# Substitutions in a nanobody designed against RsfS

The target is the bacterial ribosomal silencing factor RsfS: MEPLLAILREAVDEKKAIDPVVLDLKNISSITDYFLICSGKTGVQVRSIVDNIMDKLSEAGIEQPSKEGYPEARWILLDFGNVVVHVMQETDREFYGLENLWHDAKLLN

The starting nanobody, numbered sequentially along its chain: EVQLVESGGGLVKPGGSLRLSCAASGFSISDSVMAWFRQAPGKEREFVSAILPFNIAGYARSVKGRFTISRDNAKNSLYLQMNSLRAEDTAVYYCAAPNRPPRQFGEGDFDYWGQGTLVTVSS

Predicted complex (target, then binder):
């Protein structure tokens, strides 16, 4: 799913997402292969990042993911199956420790 | 006041199953990190599993594929379904919640603890 990750990484960068990381979970989780985690400072920015992801997917003819948390925009989850995208406000990202749950996960550039 | 009360421990044969419960009061588990830890005789308390919003869950390598963490927000309760139990799973099991960010999901990252429930896996 390398092309999907490339599209997603570009989409979040265009909206100046904070500290985007990709976690490789293939040898750690049976539920998904990758997390893409990034932040915005406000709910407006978080929604803007997600909206740009959805626009890029439409442009590429890629099926729209399910999404959760969009109205509150504190933590929005987009589930592509092999990839799960987390767009979070910075405070929520720190509070929940999502990235720290898998100490052995490989961080991809 | 925050309280966590574990239940459901007992004696089970190897290969068996057991479901642990943790009733939480004084806070809502829907907005929190929740975790299970265990302590075998003569050993340190070790991480078993944690659950985050959206049912995102992590597991210690030794229990992955055999244990399932879950929660019921309406009952404010945390669960651990333990399948394919082994003798090395014998321990007191604790549920835990942090009052600060869990940096490594170690014992020191959690501030609230239950009294524990004993699980014994023996022939």
């Amino acid at each position: 799913m390398e092309p999907l990750l490339a599209i997603l990484r570009e989409a979040v960068d265009e909206k100046k997402a904070i500290d985007p990381v990709v976690l490789d979970l293939k040898n750690i989780s049976s539920i998904t292969d990758y997390f893409l985690i990034c932040s915005g400072k406000t709910g407006v920015q978080v929604r803007s990042i997600v909206d740009n992801i959805m626009d890029k997917l439409s442009e590429a003819g890629i099926e729209q993911p399910s999404k959760e948390g969009y109205p509150e925009a504190r933590w929005i989850l987009l589930d592509f199956g092999n990839v799960v995208v987390h767009v979070m406000q910075e405070t929520d990202r720190e509070f929940y420790g999502l990235e720290n749950l898998w100490h052995d996960a490989k961080l991809l550039n | 006041e925050v309280q966590l009360v574990e239940s459901g421990g007992g004696l089970v044969k190897p290969g068996g199953s057991l479901r642990l419960s943790c009733a939480a009061s004084g806070f809502s588990i829907s907005d929190s990190v929740m975790a299970w830890f265990r302590q075998a005789p003569g050993k340190e308390r070790e991480f078993v599993s944690a659950i985050l919003p959206f049912n995102i869950a992590g597991y210690a390598r030794s229990v992955k594929g055999r244990f399932t963490i879950s929660r019921d927000n309406a009952k404010n309760s945390l669960y651990l379904q333990m399948n394919s139990l082994r003798a090395e799973d014998t321990a007191v099991y604790y549920c835990a919640a942090p009052n600060r960010p869990p940096r490594q999901f170690g014992e020191g990252d959690f501030d609230y603890w239950g009294q524990g429930t004993l699980v014994t896996v023996s022939s």

All structures and binding outcomes here are computed predictions, not laboratory measurements.

## 1. Gln104→Leu

The predicted effect of Gln104→Leu on binding is strongly detrimental. In the binder's CDR3, Gln104 rests against target His103 and hydrogen-bonds to it through its own backbone. The mutant cannot be placed reliably on RsfS, perhaps because branched, nonpolar leucine is a poor stand-in for a long polar side chain.

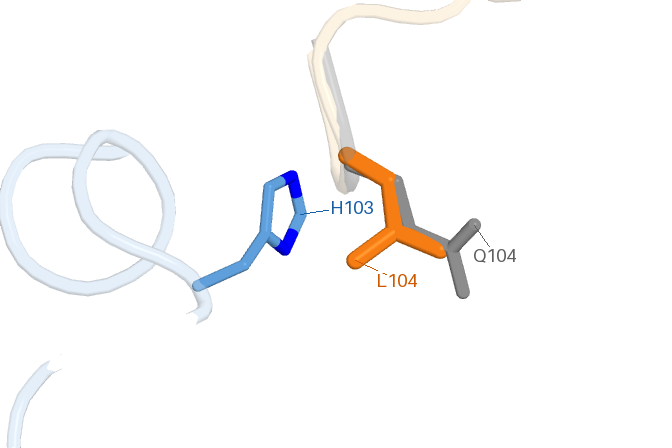
Gln104→Leu overlaid on the earlier pose, with the old side chain gray, the new one orange and target His103 blue. The close-ups each come from a single predicted structure, whose polar contacts are dashed; the text follows the consensus of the predictions, so the two can differ.

## 2. Gln104→Ser

Applied to the starting binder, Gln104→Ser is predicted to be very harmful to binding, leaving no dependable complex. Serine is polar but probably too short to lie against target His103, so polarity alone seems insufficient.

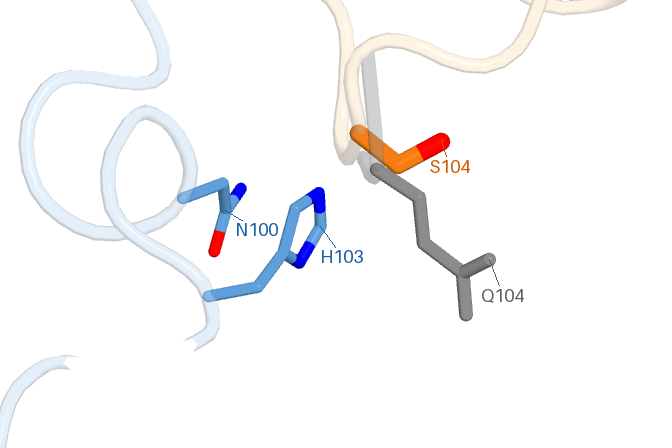
Gln104→Ser overlaid on the earlier pose, near target Asn100 and His103.

## 3. Pro101→Trp

Predicted affinity after Pro101→Trp is greatly reduced. Pro101 in CDR3 sits against target Glu94, whereas the mutant has no clear binding position. Tryptophan may be too bulky here, or the loop may need proline's rigidity.

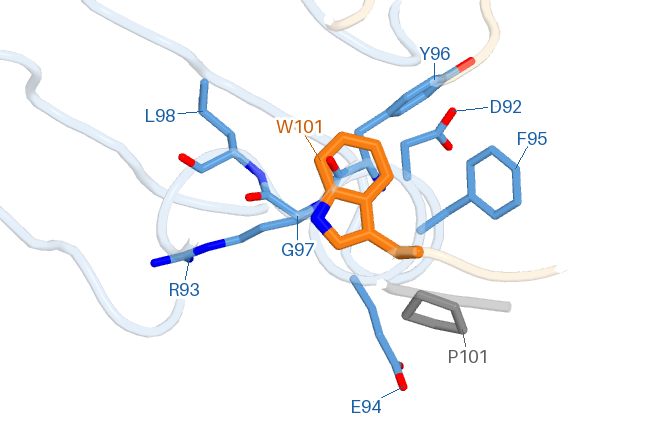
Pro101→Trp overlaid on the earlier pose, beside target residues Asp92 through Leu98.

## 4. Ala50→Ile

The modelled effect of Ala50→Ile on binding is severely detrimental. Ala50 in CDR2 only grazes target Leu101. A larger hydrophobic group could in principle extend that contact, yet no trustworthy complex emerges, suggesting little room for a branched side chain.

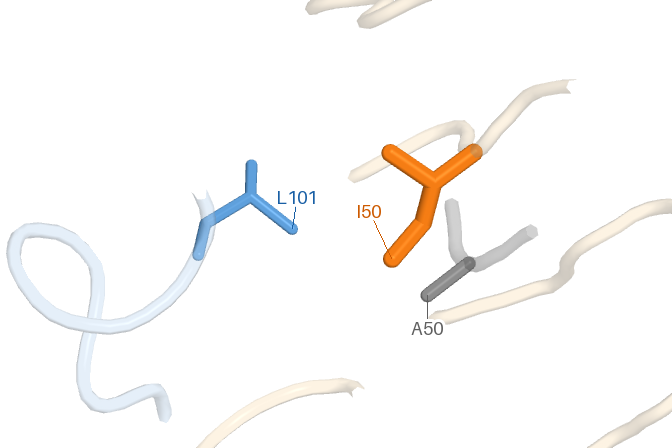
Ala50→Ile beside target Leu101.

## 5. Leu52→Lys and Ile56→Val

Together, Leu52→Lys and Ile56→Val are predicted to be highly detrimental to binding. In CDR2, Leu52 contacts target Leu98 and Leu101, while Ile56 nestles among target Phe35, Trp75, Leu98 and Trp102. The mutant's placement is uncertain. Bringing a charge into this hydrophobic patch and shortening a side chain within it could both be costly, but their effects cannot be separated.

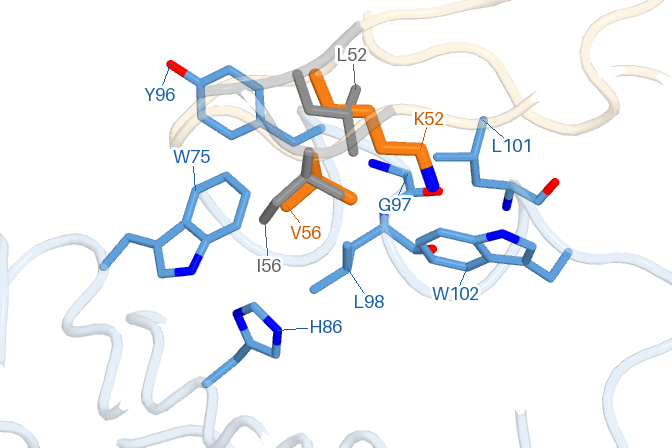
Leu52→Lys and Ile56→Val overlaid on the earlier pose, among target Trp75, Leu98, Leu101 and Trp102.

## 6. Ser32→Leu

Expected affinity after Ser32→Leu is much lower. Ser32 in CDR1 lightly brushes target Tyr96, and the mutant finds no convincing fit, possibly because leucine crowds the loop. The starting nanobody remains the best design so far.

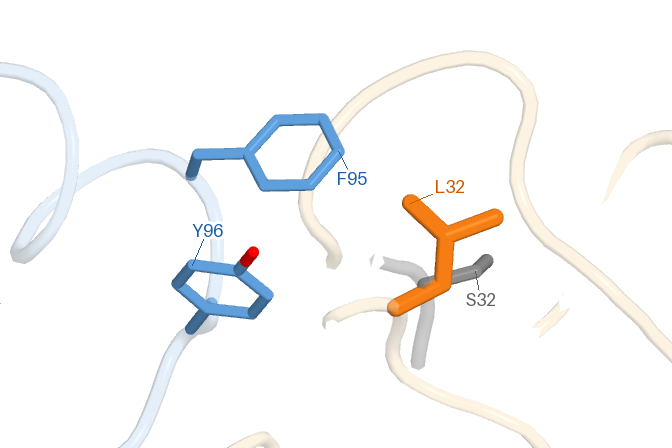
Ser32→Leu overlaid on the earlier pose, near target Phe95 and Tyr96.

## 7. Leu52→Phe and Pro102→Val

The predicted effect of Leu52→Phe with Pro102→Val on binding is favorable. Phe52 keeps leucine's contacts with target Leu98 and Leu101 and also reaches Trp75, Tyr96 and Trp102. In CDR3, Val102 retains a backbone hydrogen bond to target Asn100 and adds one to the backbone of target Phe95, plausibly because valine has the amide hydrogen that proline lacks.

Elsewhere, binder Phe47 meets target Leu101 and binder Arg103 forms a salt bridge with target Glu94, while binder Ile56 loses target Leu98. Neither substitution can be credited alone, and both carry forward.

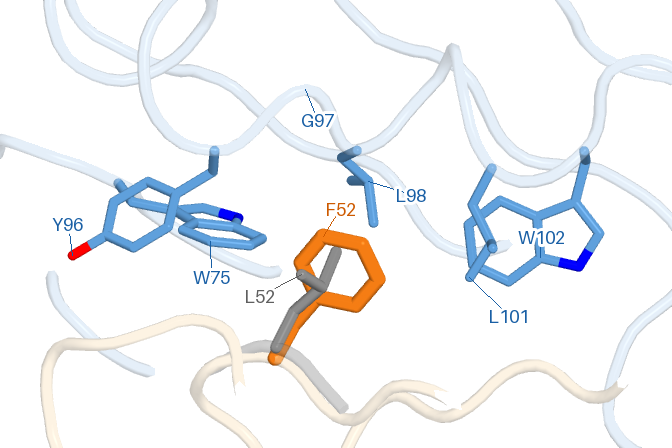
Leu52→Phe among target Trp75, Tyr96, Leu98, Leu101 and Trp102.

## 8. Asp31→Met and Phe52→Tyr

Applied to the best design so far, Asp31→Met and Phe52→Tyr are predicted to be roughly neutral for binding. Met31 in CDR1 preserves aspartate's backbone hydrogen bond to target Tyr96. Tyr52 hydrogen-bonds to the backbone of target Tyr96 and Gly97, and trades contact with Trp102 for Gly97. Binder Phe47 loses target Leu101, and binder Phe105 loses target Gly97. Gains and losses may cancel, and neither substitution is kept.

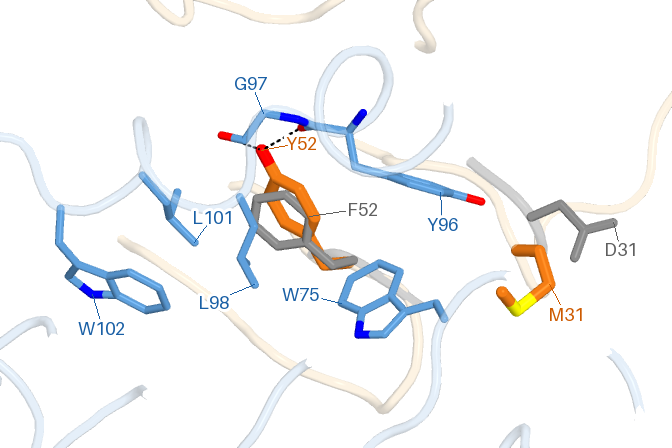
Asp31→Met and Phe52→Tyr with target Trp75, Tyr96, Gly97 and Trp102.

## 9. Phe52→Ser

Computed affinity after Phe52→Ser is sharply reduced, with no well-defined complex. Small, polar serine presumably cannot cover the target's hydrophobic patch, where the binder's phenylalanine touches Trp75, Tyr96, Leu98, Leu101 and Trp102.

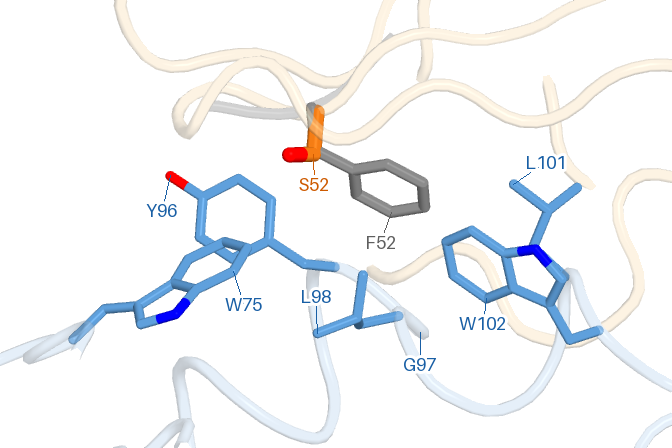
Phe52→Ser overlaid on the earlier pose, facing target Trp75, Tyr96, Leu98, Leu101 and Trp102.

## 10. Asp31→Trp

The modelled effect of Asp31→Trp on binding is favorable. Both the old and new binder residues hydrogen-bond to target Tyr96 through the backbone, so the contacts do not explain the gain. Trp31 joins Phe52 and Val102 in the best design so far.

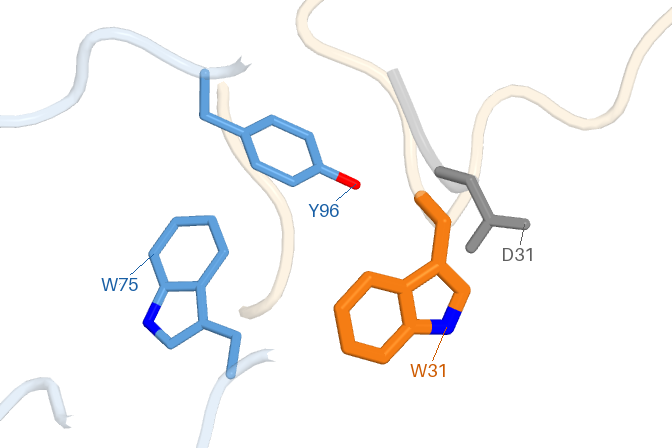
Asp31→Trp near target Trp75 and Tyr96.

## 11. Val102→Ile and Phe105→His

Applied to this binder, Val102→Ile and Phe105→His are predicted to be very damaging to binding. Ile102 keeps the backbone bond with target Phe95 but loses the one to Asn100. His105, also in CDR3, still touches target Asn100 and Leu101 but gives up Gly97. Extra bulk at 102 or a smaller, more polar ring at 105 could be responsible, and neither is retained.

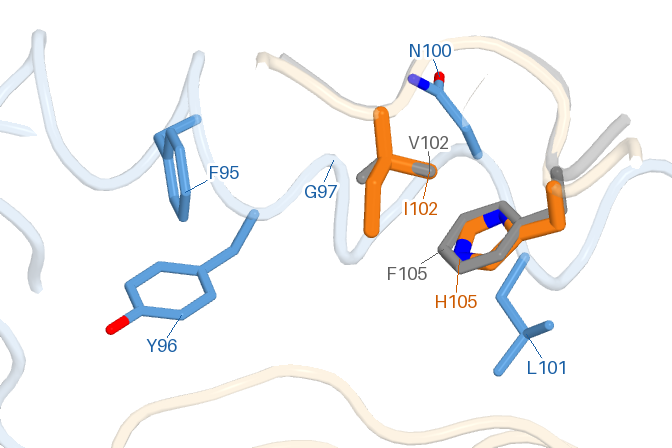
Val102→Ile and Phe105→His with target Phe95, Gly97, Asn100 and Leu101.

## 12. Gln104→Glu

Predicted affinity after Gln104→Glu is essentially unchanged. Unlike in the starting binder, Gln104 now makes no consistent target contact, and neither does glutamate. That, along with their similar shapes, may explain why the charge is tolerated. Glutamine stays.

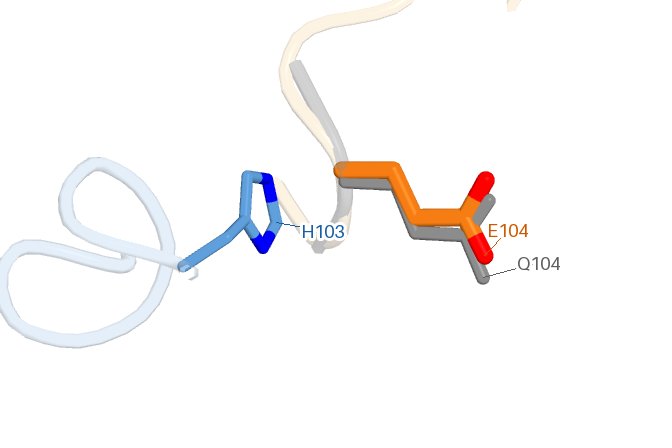
Gln104→Glu with target His103.

## 13. Phe54→Ile and Pro101→His

The computed effect of Phe54→Ile with Pro101→His on binding is strongly detrimental. Phe54 in CDR2 lies against the target's strand residues Glu68, Trp75 and Leu77, while binder Pro101 now touches target Glu94 and Phe95. The mutant has no reliable orientation, which could reflect losing the flat ring, the rigid proline or both.

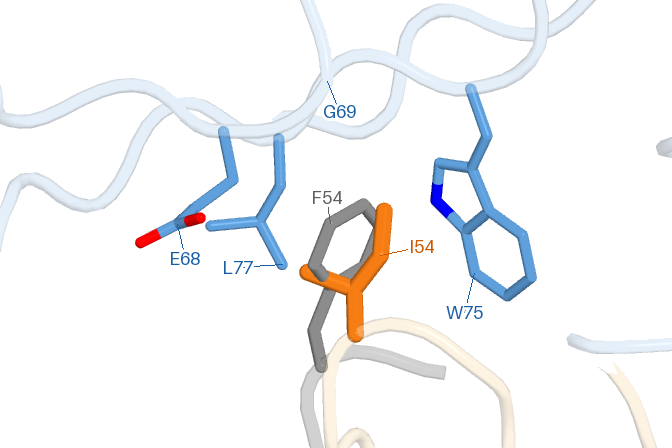
Phe54→Ile beside target Glu68, Gly69, Trp75 and Leu77.

## 14. Pro53→Tyr

In this binder, Pro53→Tyr is predicted to be highly unfavorable for binding. Pro53 in CDR2 tucks against target Trp75 and Tyr96, and tyrosine yields no credible bound arrangement. The compact proline probably both fits these rings and shapes the loop.

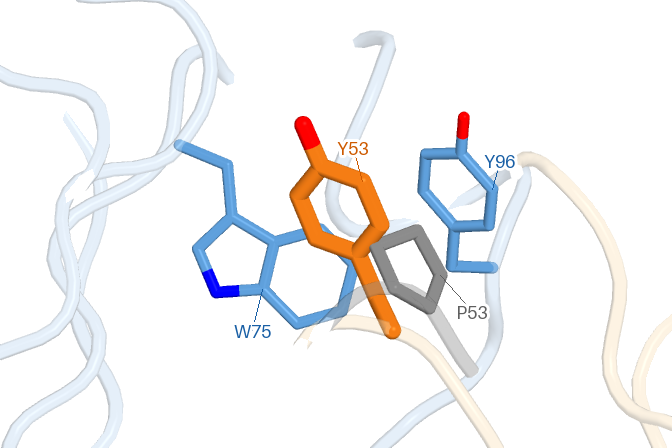
Pro53→Tyr beside target Trp75 and Tyr96.

## 15. Phe54→Tyr and Gly58→Lys

Modelled affinity after Phe54→Tyr and Gly58→Lys is far lower, and the mutant's contacts cannot be assigned with confidence. Tyrosine adds a hydroxyl where binder Phe54 meets target Glu68, Trp75 and Leu77. Lysine adds length and charge where Gly58, also in CDR2, skims target Leu101 and Trp102. Either could disturb these largely nonpolar contacts.

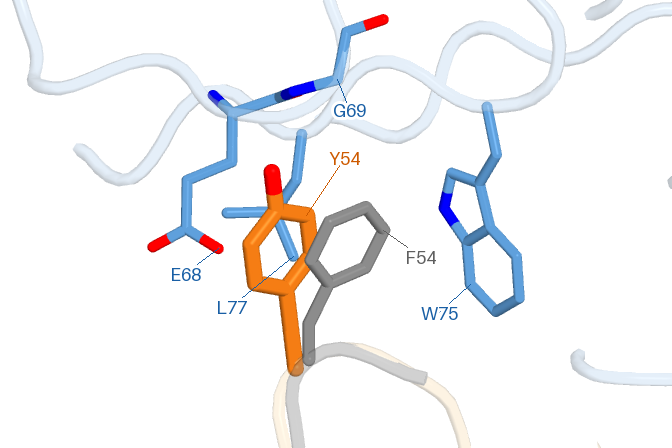
Phe54→Tyr overlaid on the earlier pose, near target Glu68, Trp75 and Leu77.

## 16. Val102→Tyr

The predicted effect of Val102→Tyr on binding is severely detrimental, with no settled placement on RsfS. Tyrosine could in principle make binder Val102's backbone bonds to target Phe95 and Asn100, so its large ring is the likelier problem.

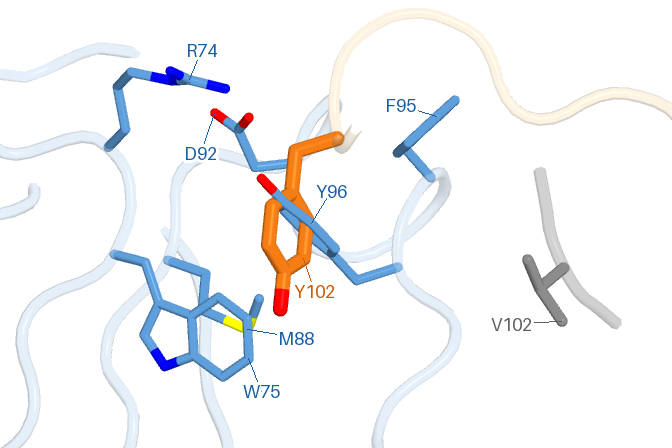
Val102→Tyr overlaid on the earlier pose, among target Arg74, Trp75, Met88, Asp92, Phe95 and Tyr96.

## 17. Phe52→Leu

Applied to the best design so far, Phe52→Leu is predicted to be beneficial for binding. The restored leucine contacts target Trp75, Leu98 and Leu101, giving up Tyr96 and Trp102. Binder Trp31 gains a further hydrogen bond to target Tyr96, and binder Ile56 regains target Leu98. Binder Phe47 and Pro101 lose target Leu101 and Phe95 respectively, and binder Val102 loses its bond to target Asn100.

Leucine may cover enough of the patch while letting its neighbors settle better, and it carries forward. This suggests that Val102 drives the gain in mutant 7, although that mutant lacks Trp31.

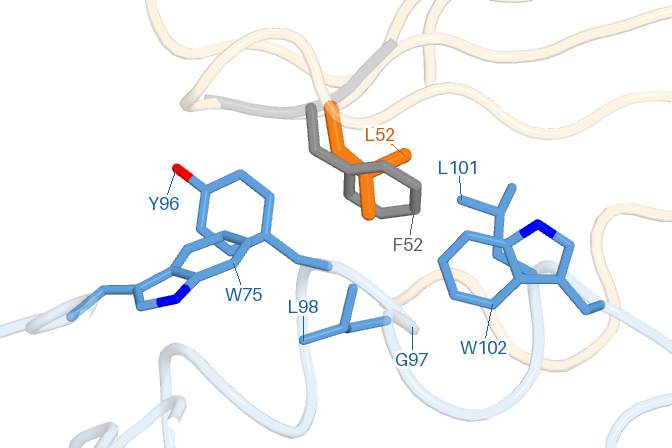
Phe52→Leu among target Trp75, Tyr96, Leu98, Leu101 and Trp102.

## 18. Gln104→Glu

Expected affinity after Gln104→Glu, now alongside Leu52, is about the same. A glancing contact with target Asn100 gives way to one with target His103, and binder Pro101 regains target Phe95. Position 104 appears peripheral in this setting, and glutamine is kept.

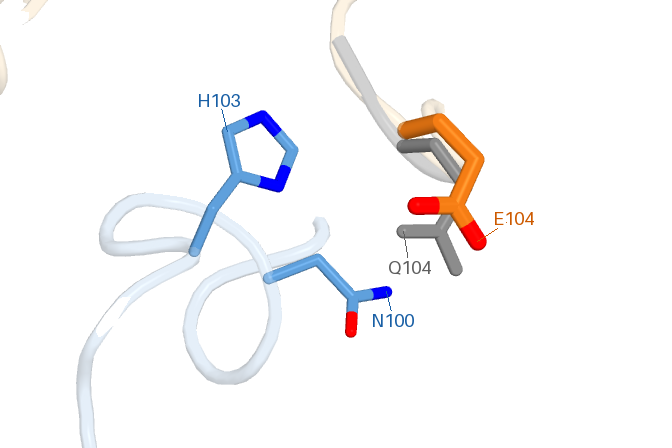
Gln104→Glu near target Asn100 and His103.

## What the predictions favor against RsfS

The best design overall differs from the start by Asp31→Trp and Pro102→Val, has a confidently modelled interface and is predicted to bind far better: EVQLVESGGGLVKPGGSLRLSCAASGFSISWSVMAWFRQAPGKEREFVSAILPFNIAGYARSVKGRFTISRDNAKNSLYLQMNSLRAEDTAVYYCAAPNRPVRQFGEGDFDYWGQGTLVTVSS

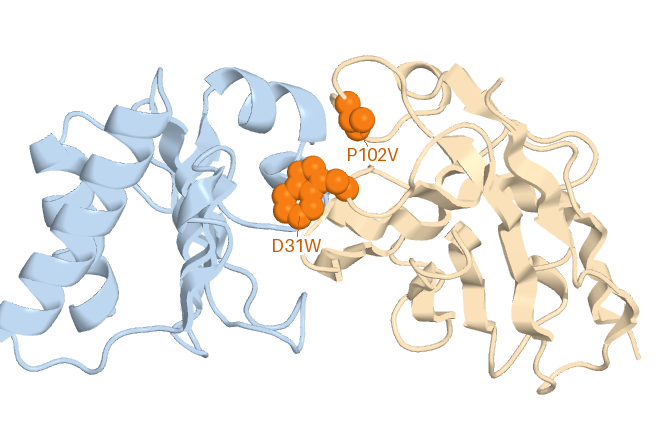
The final complex, with RsfS pale blue, the nanobody pale orange and its Trp31 and Val102 side chains as orange spheres.

The predictions favor a hydrophobic CDR2, with Leu52, Pro53, Phe54 and Ile56 covering target Trp75, Leu77, Tyr96, Leu98, Leu101 and Trp102. At binder position 52, leucine is preferred in the final setting, phenylalanine is workable and serine is poor. In CDR1, Trp31 is favored over aspartate and joins Val33 at target Tyr96.

CDR3 does best with compact Pro101 against target Glu94, Val102 offering its backbone to target Phe95, and aromatic Phe105 over target Gly97, Asn100 and Leu101. Two positive binder residues, Arg103 and framework Arg61, pair with target Glu94 and Asp104 respectively, though neither is varied here.

The predictions argue against the bulkier residues tried at binder positions 32, 50, 53, 101 and 102 and, less certainly, against lysine near the hydrophobic patch. Position 104 is safest long and polar, as glutamine or glutamate.